# Mutating a minibinder against an HPt domain protein

The target is an HPt domain-containing protein from Nitrosopumilus sp.

Target sequence: MSDEFIKIATEEINEEISELDKLLSTCQNDANIFSSADKFQQHTHKIKGLSPMMGKEELDSFSAILDSLLKKMIGGMTINGIFNDMRDSVSLMKQSMSEPDCDLAEIKSRISKSLNNLK

Starting binder sequence: NELLRYADESDRPSLAAMQSQVEAIEIHRARGERGEAESRMRLLLRVLARVLEERGDRELARALRRAARRDPGERERRVEEGIEAVREARRRRR

Folding the sequences together gives this model.
Amino acid sequence: MSDEFIKIATEEINEEISELDKLLSTCQNDANIFSSADKFQQHTHKIKGLSPMMGKEELDSFSAILDSLLKKMIGGMTINGIFNDMRDSVSLMKQSMSEPDCDLAEIKSRISKSLNNLK
Amino acid sequence: NELLRYADESDRPSLAAMQSQVEAIEIHRARGERGEAESRMRLLLRVLARVLEERGDRELARALRRAARRDPGERERRVEEGIEAVREARRRRR
Repeated sequence: MSDEFIKIATEEINEEISELDKLLSTCQNDANIFSSADKFQQHTHKIKGLSPMMGKEELDSFSAILDSLLKKMIGGMTINGIFNDMRDSVSLMKQSMSEPDCDLAEIKSRISKSLNNLK
Repeated sequence: NELLRYADESDRPSLAAMQSQVEAIEIHRARGERGEAESRMRLLLRVLARVLEERGDRELARALRRAARRDPGERERRVEEGIEAVREARRRRR
């Protein structure tokens, strides 16, 4: 690829996903996600901002929903099953960066449902 | 769209992406969403600075990073300057 702007934006996103993965490895359960929600949100915020720079519309919309959920958790909300949902989310974000037909619809629907139930 | 008018085919995705971010920033400003506009501008400066650094434009890359971190009044000017520098370097390599 001769397009350095998109290449650099891609590298930035992959670095943020790697940091999410590293942070997740320090977690064992939902409570650990809750206590680190602010750290997770710092990375999802950047992924949300960077995704449009490389034209990844599905990653953009997914990261925005996940970012919103994390903001709610920072505000004190709790969600059963968030550890598994976060693990699946990070795994699918990684997959979406290298596999053009990676489908984010199912995980997006799960996160959206959790977000809507908090209202 | 001025950035796309004479772009080489291999440069068009990057130029389109940069223009899209400038447009998103302008939309946020028009809506009074200053925090969102500044957040997008800082991320755009971060990516542009890294592109310029990899091309050897270390002085300009440093200036873009400074604007992103410390000087909100300089951000728009540095975004324009960074985009132009990336465009100029690509055209000369052709």

All structures and binding effects described here are computed predictions, not measurements.

## 1. Arg40→His/Leu44→Tyr

Binder Arg40 grazes target Gly49 and Pro52, while binder Leu44 rests against target Phe5. What happens when both become aromatic?

Result: Predicted affinity is far lower, and no reliable complex emerges. Tyrosine may be too bulky beside target Phe5, though either mutation could be responsible. The starting binder remains the parent sequence.

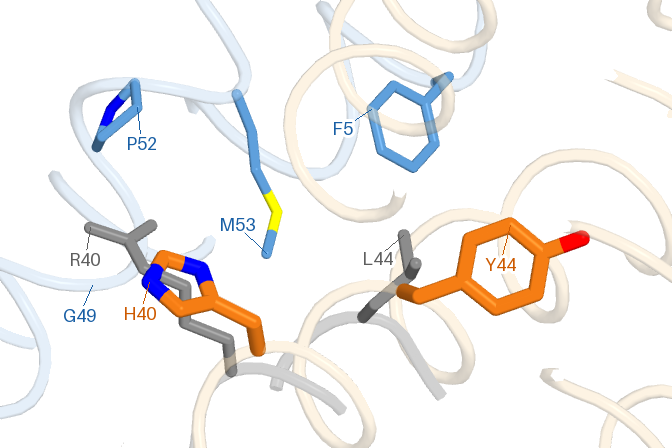
Arg40→His/Leu44→Tyr overlaid on the parent pose near target Phe5, Gly49 and Pro52, with old side chains gray, new ones orange and target residues blue. Only one of the repeated predictions is pictured each time, with dashes for its possible hydrogen bonds; the discussion ignores those that don't recur across predictions.

## 2. Glu54→Arg/Gly82→Val

Binder Glu54 touches target Ile8 and lies near the likewise negative target Glu11; binder Gly82 has no lasting target contact. What do a charge reversal and a valine do?

Result: This mutant is predicted to bind better and becomes the parent sequence. Arg54 keeps the Ile8 contact and forms a salt bridge with target Glu11, although two salt bridges elsewhere disappear. Turning repulsion into attraction is the likely gain, but Val82 may contribute.

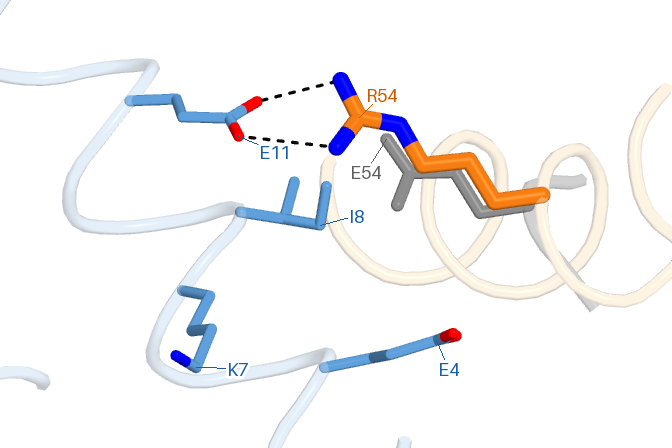
Glu54→Arg beside target Ile8 and Glu11.

## 3. Gln21→Val/Arg40→Asn

Binder Gln21 lies against target Met53, and binder Arg40 now hydrogen-bonds to the backbone of target Gly49. How do shorter side chains fare?

Result: Predicted affinity is about the same, and the parent sequence stays. Val21 still meets target Met53, while Asn40 has no steady partner, suggesting that the hydrogen bond is dispensable here.

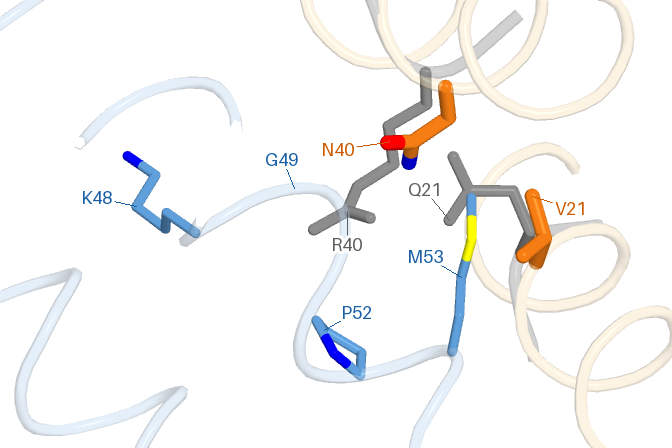
Gln21→Val/Arg40→Asn near target Gly49, Pro52 and Met53.

## 4. Ser39→His/Val47→Thr

Binder Ser39 hydrogen-bonds to target His45, and binder Val47 nestles against target Phe5 and Ile8. What if the first grows and the second turns polar?

Result: The mutant is predicted to bind far worse, with no dependable placement on the target. Threonine may bury a hydroxyl in a hydrophobic patch, or the new histidine may crowd target His45.

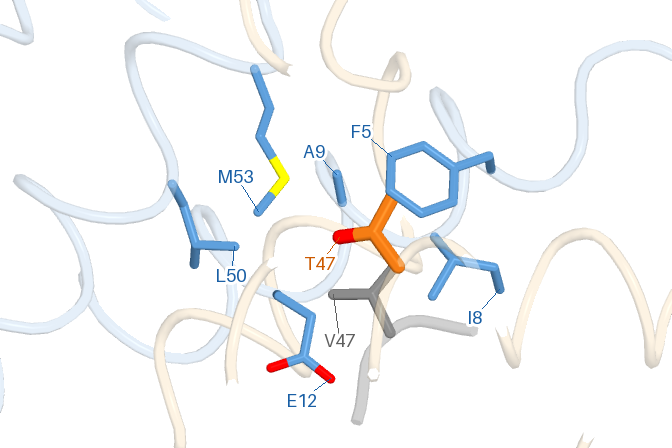
Val47→Thr overlaid on the parent pose, with target Phe5, Ile8 and Met53.

## 5. Ser14→Glu/Met18→Leu

Binder Ser14 and Met18 both touch target Phe5, and the serine also hydrogen-bonds to the backbone of target Ile6. How do glutamate and leucine compare?

Result: Predicted affinity is lower. Both new residues reach target Phe5, but the backbone hydrogen bond is gone. A small hydroxyl may suit this spot better than a long acidic side chain, although leucine could share the blame.

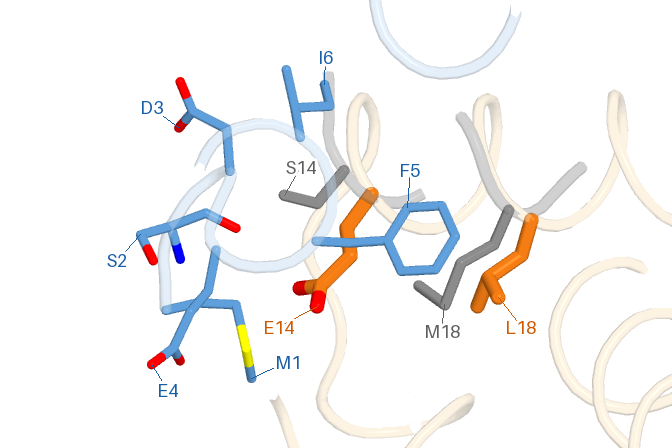
Ser14→Glu/Met18→Leu beside target Phe5 and Ile6.

## 6. Met18→Gln/Val51→Leu

Binder Met18 contacts target Phe5, and binder Val51 contacts target Glu4, Phe5 and Ile8. What follows from an amide at 18 and a longer hydrophobic residue at 51?

Result: Predicted affinity barely moves, so the parent sequence is kept. Gln18 still touches target Phe5, while Leu51 retains only target Glu4 and Ile8. Both positions appear to allow some variation.

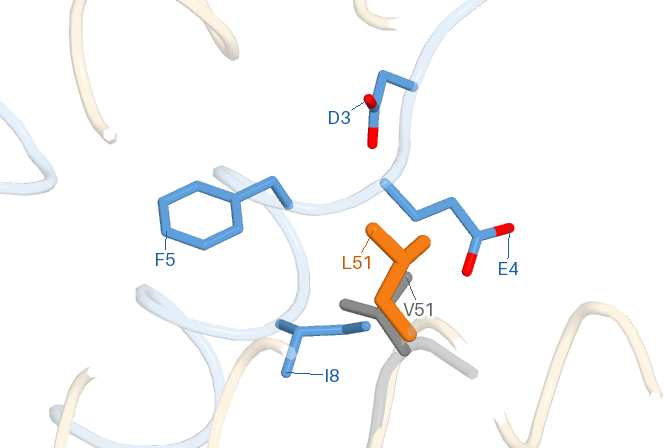
Val51→Leu among target Glu4, Phe5 and Ile8.

## 7. Gln21→Val/Val51→Ile

Binder Gln21 meets target Met53, while binder Val51 sits against target Glu4, Phe5 and Ile8. What is the effect of pairing valine at 21 with isoleucine at 51?

Result: The pair is predicted to bind worse. Both positions keep their partners, so their contacts do not explain the drop, though binder Ser14 stops packing against target Phe5. Val21 is tolerated in mutant 3, which points tentatively to isoleucine or the combination.

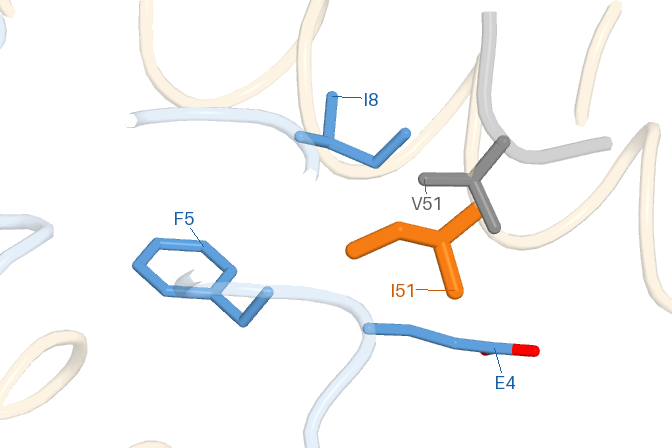
Val51→Ile among target Glu4, Phe5 and Ile8.

## 8. Asp11→Leu/Gln21→Tyr

Asp11, in a binder loop, touches the like-charged target Asp3, and binder Gln21 touches target Met53. What comes of removing that charge and adding a ring?

Result: Predicted affinity is lower. Leu11 makes no steady contact. Tyr21 lies against target Pro52 and Met53 and hydrogen-bonds to the Gly49 backbone, but binder Ala17 loses target Met53 and binder Ser14 loses its bond to target Ile6. The ring may gain contacts at its neighbors' expense.

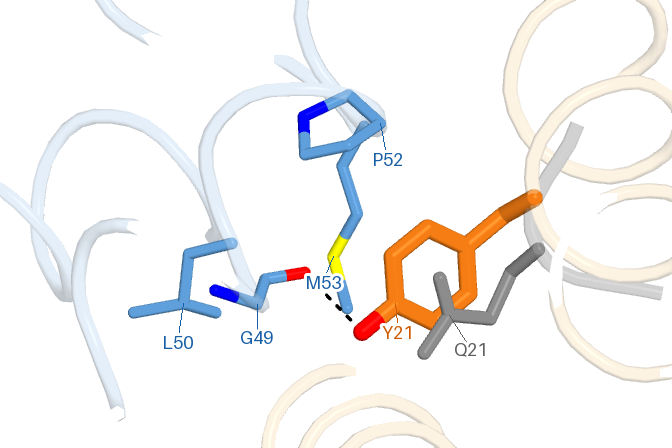
Gln21→Tyr near target Gly49, Pro52 and Met53.

## 9. Pro13→Tyr/Ser14→Trp

In the binder's second helix, Pro13 brushes target Ile6, and Ser14 engages target Phe5 and the Ile6 backbone. How do two large aromatics fare here?

Result: The mutant is predicted to bind far worse and has no convincing bound structure. The rings probably lack room so close to the target backbone, and the serine hydroxyl is lost too.

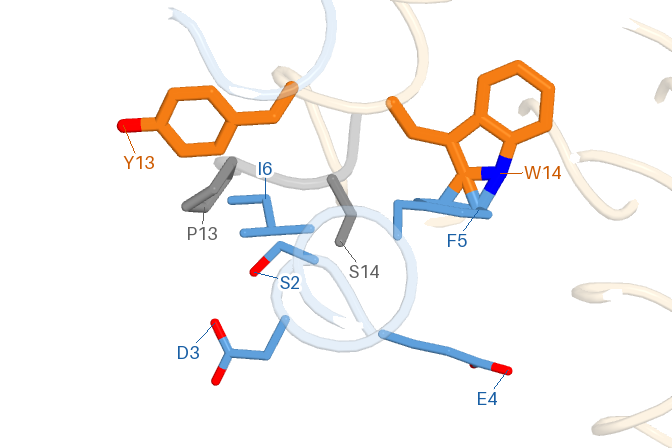
Pro13→Tyr/Ser14→Trp beside target Phe5 and Ile6.

## 10. Ala17→Thr/Arg50→Asn

Binder Ala17 fits against target Phe5, Ile6 and Met53. Binder Arg50 lies along target Ile8 and forms salt bridges with target Glu11, Glu12 and Glu15. What if both become neutral polar residues?

Result: Predicted affinity is far lower, with no trustworthy complex. Asparagine has neither the charge nor the reach to engage the glutamates, a likely cause, though threonine may also crowd its site.

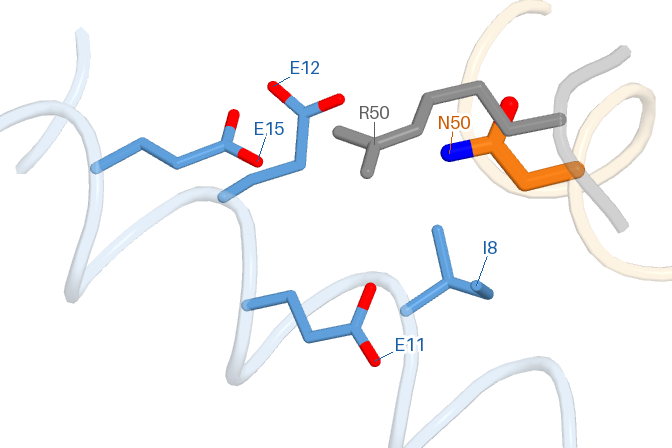
Arg50→Asn overlaid on the parent pose, facing target Glu11, Glu12 and Glu15.

## 11. Leu48→Ala/Glu74→Leu

Binder Leu48 leans on target Phe5, whereas binder Glu74 has no regular target partner. What happens when one shrinks and the other turns hydrophobic?

Result: This mutant is predicted to bind far worse, and its position on the target is uncertain. Alanine probably leaves a gap beside target Phe5, although Leu74 could affect the binder's own fold.

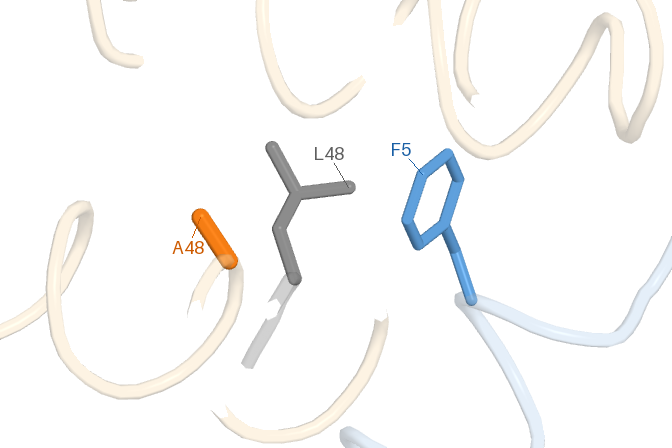
Leu48→Ala next to target Phe5.

## 12. Gln21→Asn/Arg50→Lys

Binder Gln21 touches target Met53, and binder Arg50 pairs with target Glu11, Glu12 and Glu15. What do two conservative mutations do?

Result: Predicted affinity is far lower, and no bound arrangement is reliable. Lysine keeps the charge but lacks arginine's broad guanidinium group, which may be needed to engage several carboxylates. An effect of Asn21 cannot be excluded.

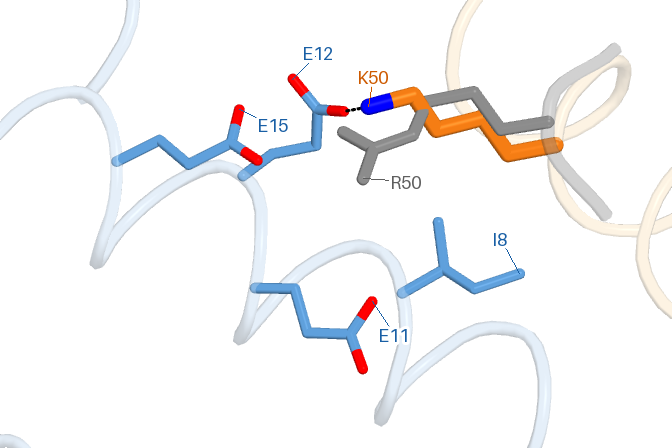
Arg50→Lys facing target Glu11, Glu12 and Glu15.

## 13. Arg42→Glu/Asp57→Asn

Neither Arg42, in the binder's third helix, nor Asp57, in the following loop, touches the target consistently. Does altering their charges matter?

Result: The mutant is predicted to bind better and becomes the parent sequence. Neither new residue makes a steady target contact, so the contacts leave this gain unexplained.

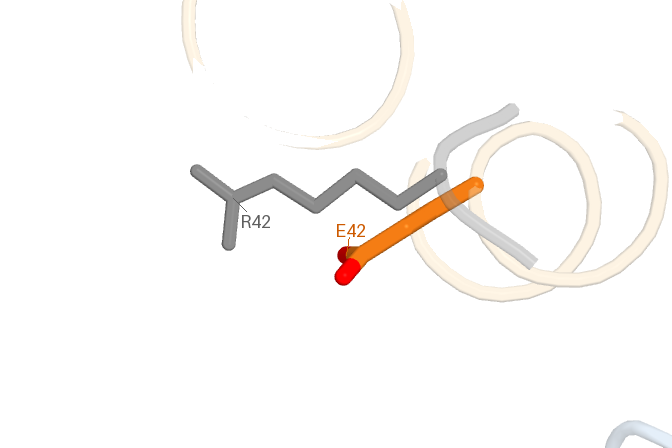
Arg42→Glu, with no target residue near enough to show.

## 14. Ser10→Val/Leu43→Ala

Binder loop residue Ser10 skims target Glu4, and binder Leu43 covers target Gly49 and Leu50. What do a more hydrophobic loop and a smaller residue at 43 bring?

Result: Predicted affinity is higher, and both mutations join the parent sequence. Val10 has no steady partner, while Ala43 keeps both of leucine's. Binder Gln21 gains a hydrogen bond to the target Met53 backbone, and binder Glu42 gains one to target His45, although some contacts with target Phe5 are lost. The binder may be settling into a slightly different position.

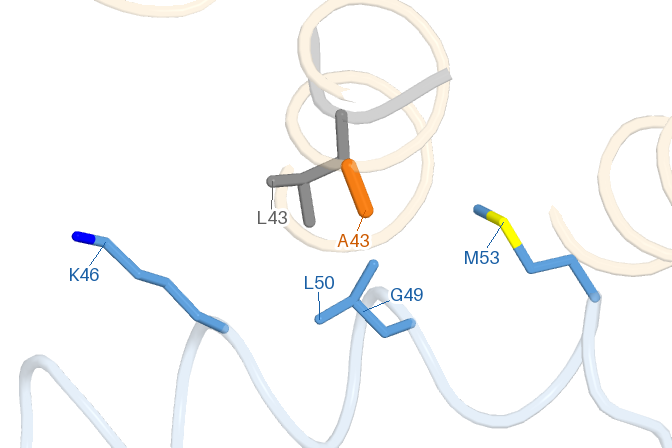
Leu43→Ala over target Gly49 and Leu50.

## 15. Met18→Asn/Glu33→Asp/Leu48→Trp

Binder Met18 and Leu48 both contact target Phe5; binder loop residue Glu33 has no lasting contact. What happens when 18 and 33 shorten and 48 becomes a large aromatic?

Result: The mutant is predicted to bind better and takes over as the parent sequence. Asn18 and Trp48 both meet target Phe5, as binder Val10 and Ser14 now do, while binder Ala17 lets go of it. A snugger pocket around that ring is plausible, though no single mutation can be credited from this mutant alone.

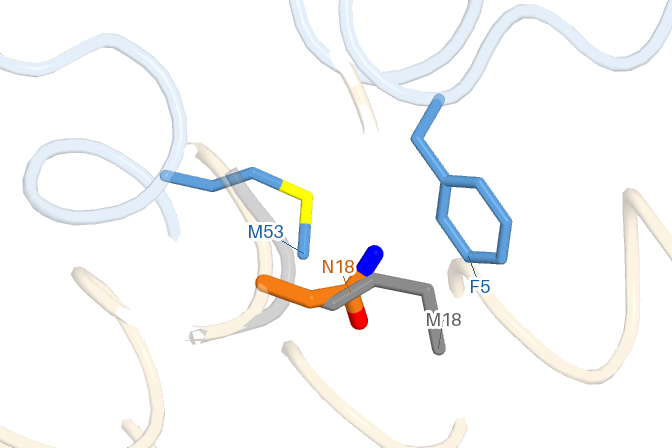
Met18→Asn near target Phe5 and Met53.

## 16. Ala43→Leu/Val51→Gly

Binder Ala43 sits on target Gly49 and Leu50, and binder Val51 on target Phe5 and Ile8. What if leucine returns to 43 and glycine takes 51?

Result: Predicted affinity is far lower. Leu43 adds a contact with target Lys46, but Gly51 hardly reaches target Glu4 and Ile8. Glycine removes hydrophobic packing and tends to loosen helices, making it the likelier cause.

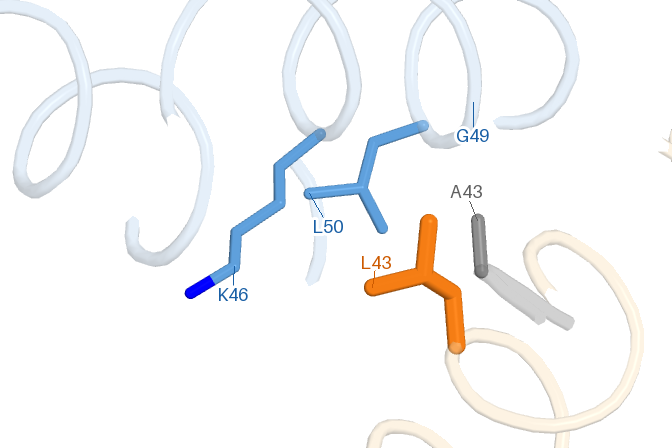
Ala43→Leu beside target Lys46, Gly49 and Leu50.

## 17. Ala43→Leu/Trp48→Leu

Binder Ala43 contacts target Gly49 and Leu50, while binder Trp48 presses on target Phe5. What does restoring both original leucines do?

Result: The mutant is predicted to bind far worse. Leu43 again reaches target Lys46, but Leu48 only grazes target Phe5, and binder Val10 and Ser14 no longer pack against that ring. The remodelled pocket seems to depend on tryptophan's bulk.

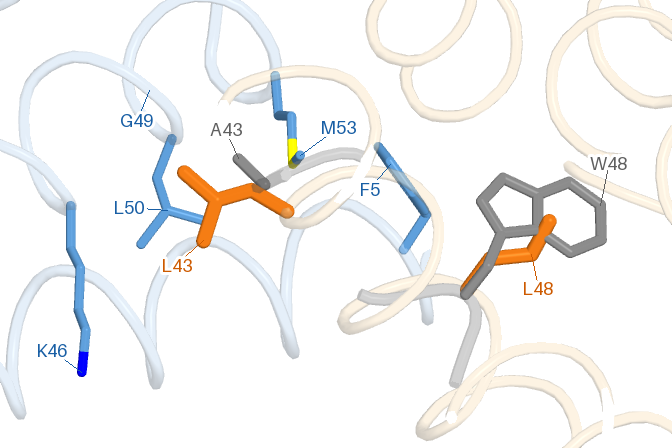
Ala43→Leu/Trp48→Leu with target Phe5, Lys46, Gly49 and Leu50.

## 18. Glu9→Ile/Asn18→Ser/Arg55→Tyr

Binder Glu9 rests on target Met1, which binder Arg55 just brushes, and binder Asn18 touches target Phe5. What follows from removing two charges and shortening 18?

Result: Predicted affinity is far lower. Tyr55 lies against target Met1, Ile9 has no steady contact, and Ser18 scarcely reaches target Phe5 and Met53. Binder Val47, Arg50 and Val51 each lose some packing, suggesting a wider loosening that cannot be pinned on one mutation.

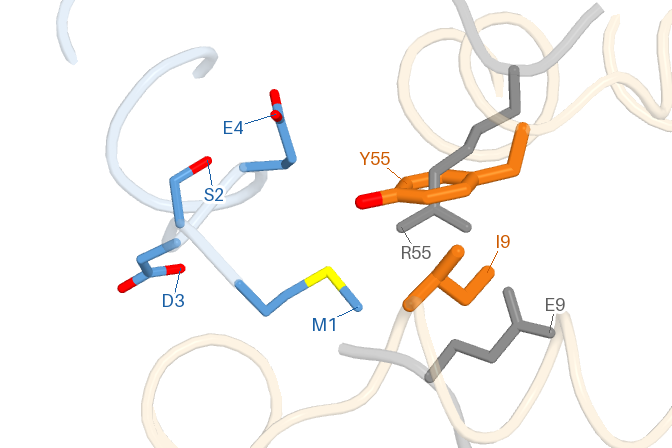
Glu9→Ile/Arg55→Tyr near target Met1 through Glu4.

## 19. Val10→Ser/Ala43→Leu

Binder Val10 now touches target Phe5, and binder Ala43 touches target Gly49 and Leu50. What does reversing mutant 14 do in this background?

Result: Predicted affinity is essentially unchanged, and the parent sequence stays. Ser10 makes only glancing contacts, Leu43 adds target Lys46, and binder Glu9 and Asp11 gain backbone hydrogen bonds with target Ser2, perhaps offsetting losses elsewhere. Since Leu43 is tolerated here, Gly51 and Leu48 probably account for the drops in mutants 16 and 17.

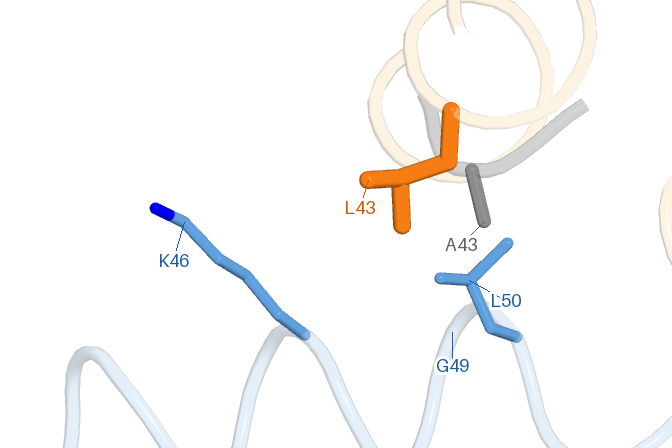
Ala43→Leu against target Lys46, Gly49 and Leu50.

## Which design comes out on top?

Mutant 15 is the best overall and is predicted to bind far better than the starting binder. It carries Ser10→Val/Met18→Asn/Glu33→Asp/Arg42→Glu/Leu43→Ala/Leu48→Trp/Glu54→Arg/Asp57→Asn/Gly82→Val.

Final sequence: NELLRYADEVDRPSLAANQSQVEAIEIHRARGDRGEAESRMEALLRVWARVLERRGNRELARALRRAARRDPGERERRVEEVIEAVREARRRRR

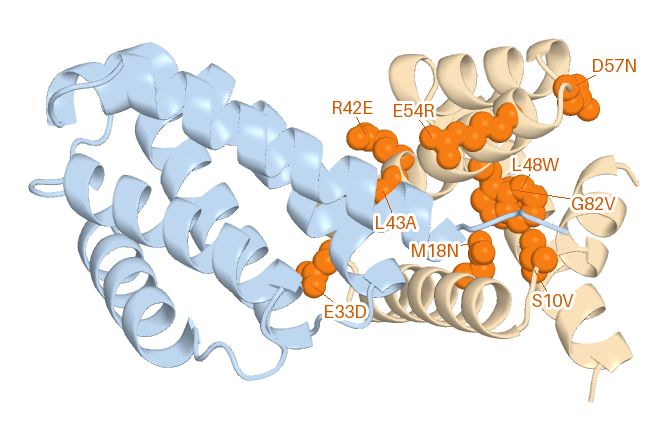
The whole final complex, with the target pale blue, the binder pale orange and side chains that differ from the start as orange spheres.

## What does this target want from a binder?

The predictions favor a close hydrophobic fit around target Phe5 and Ile8, supplied by binder Val47, Trp48 and Val51. Binder Val10, Ser14 and Asn18 complete the pocket around the phenylalanine, with small Ala17 nearby. They also favor arginine at binder positions 50 and 54, facing the acidic patch of target Glu11, Glu12 and Glu15.

The binder surface over target Gly49 to Met53 appears more forgiving: Gln21, Arg40 and Ala43 contact it, yet each can be replaced in some combination with little predicted change.

The predictions argue against shrinking binder positions 48 or 51, making 47 polar, placing bulky or acidic residues at 14, and replacing Arg50, even with lysine. Because every mutant combines mutations, these preferences for individual positions remain inferences.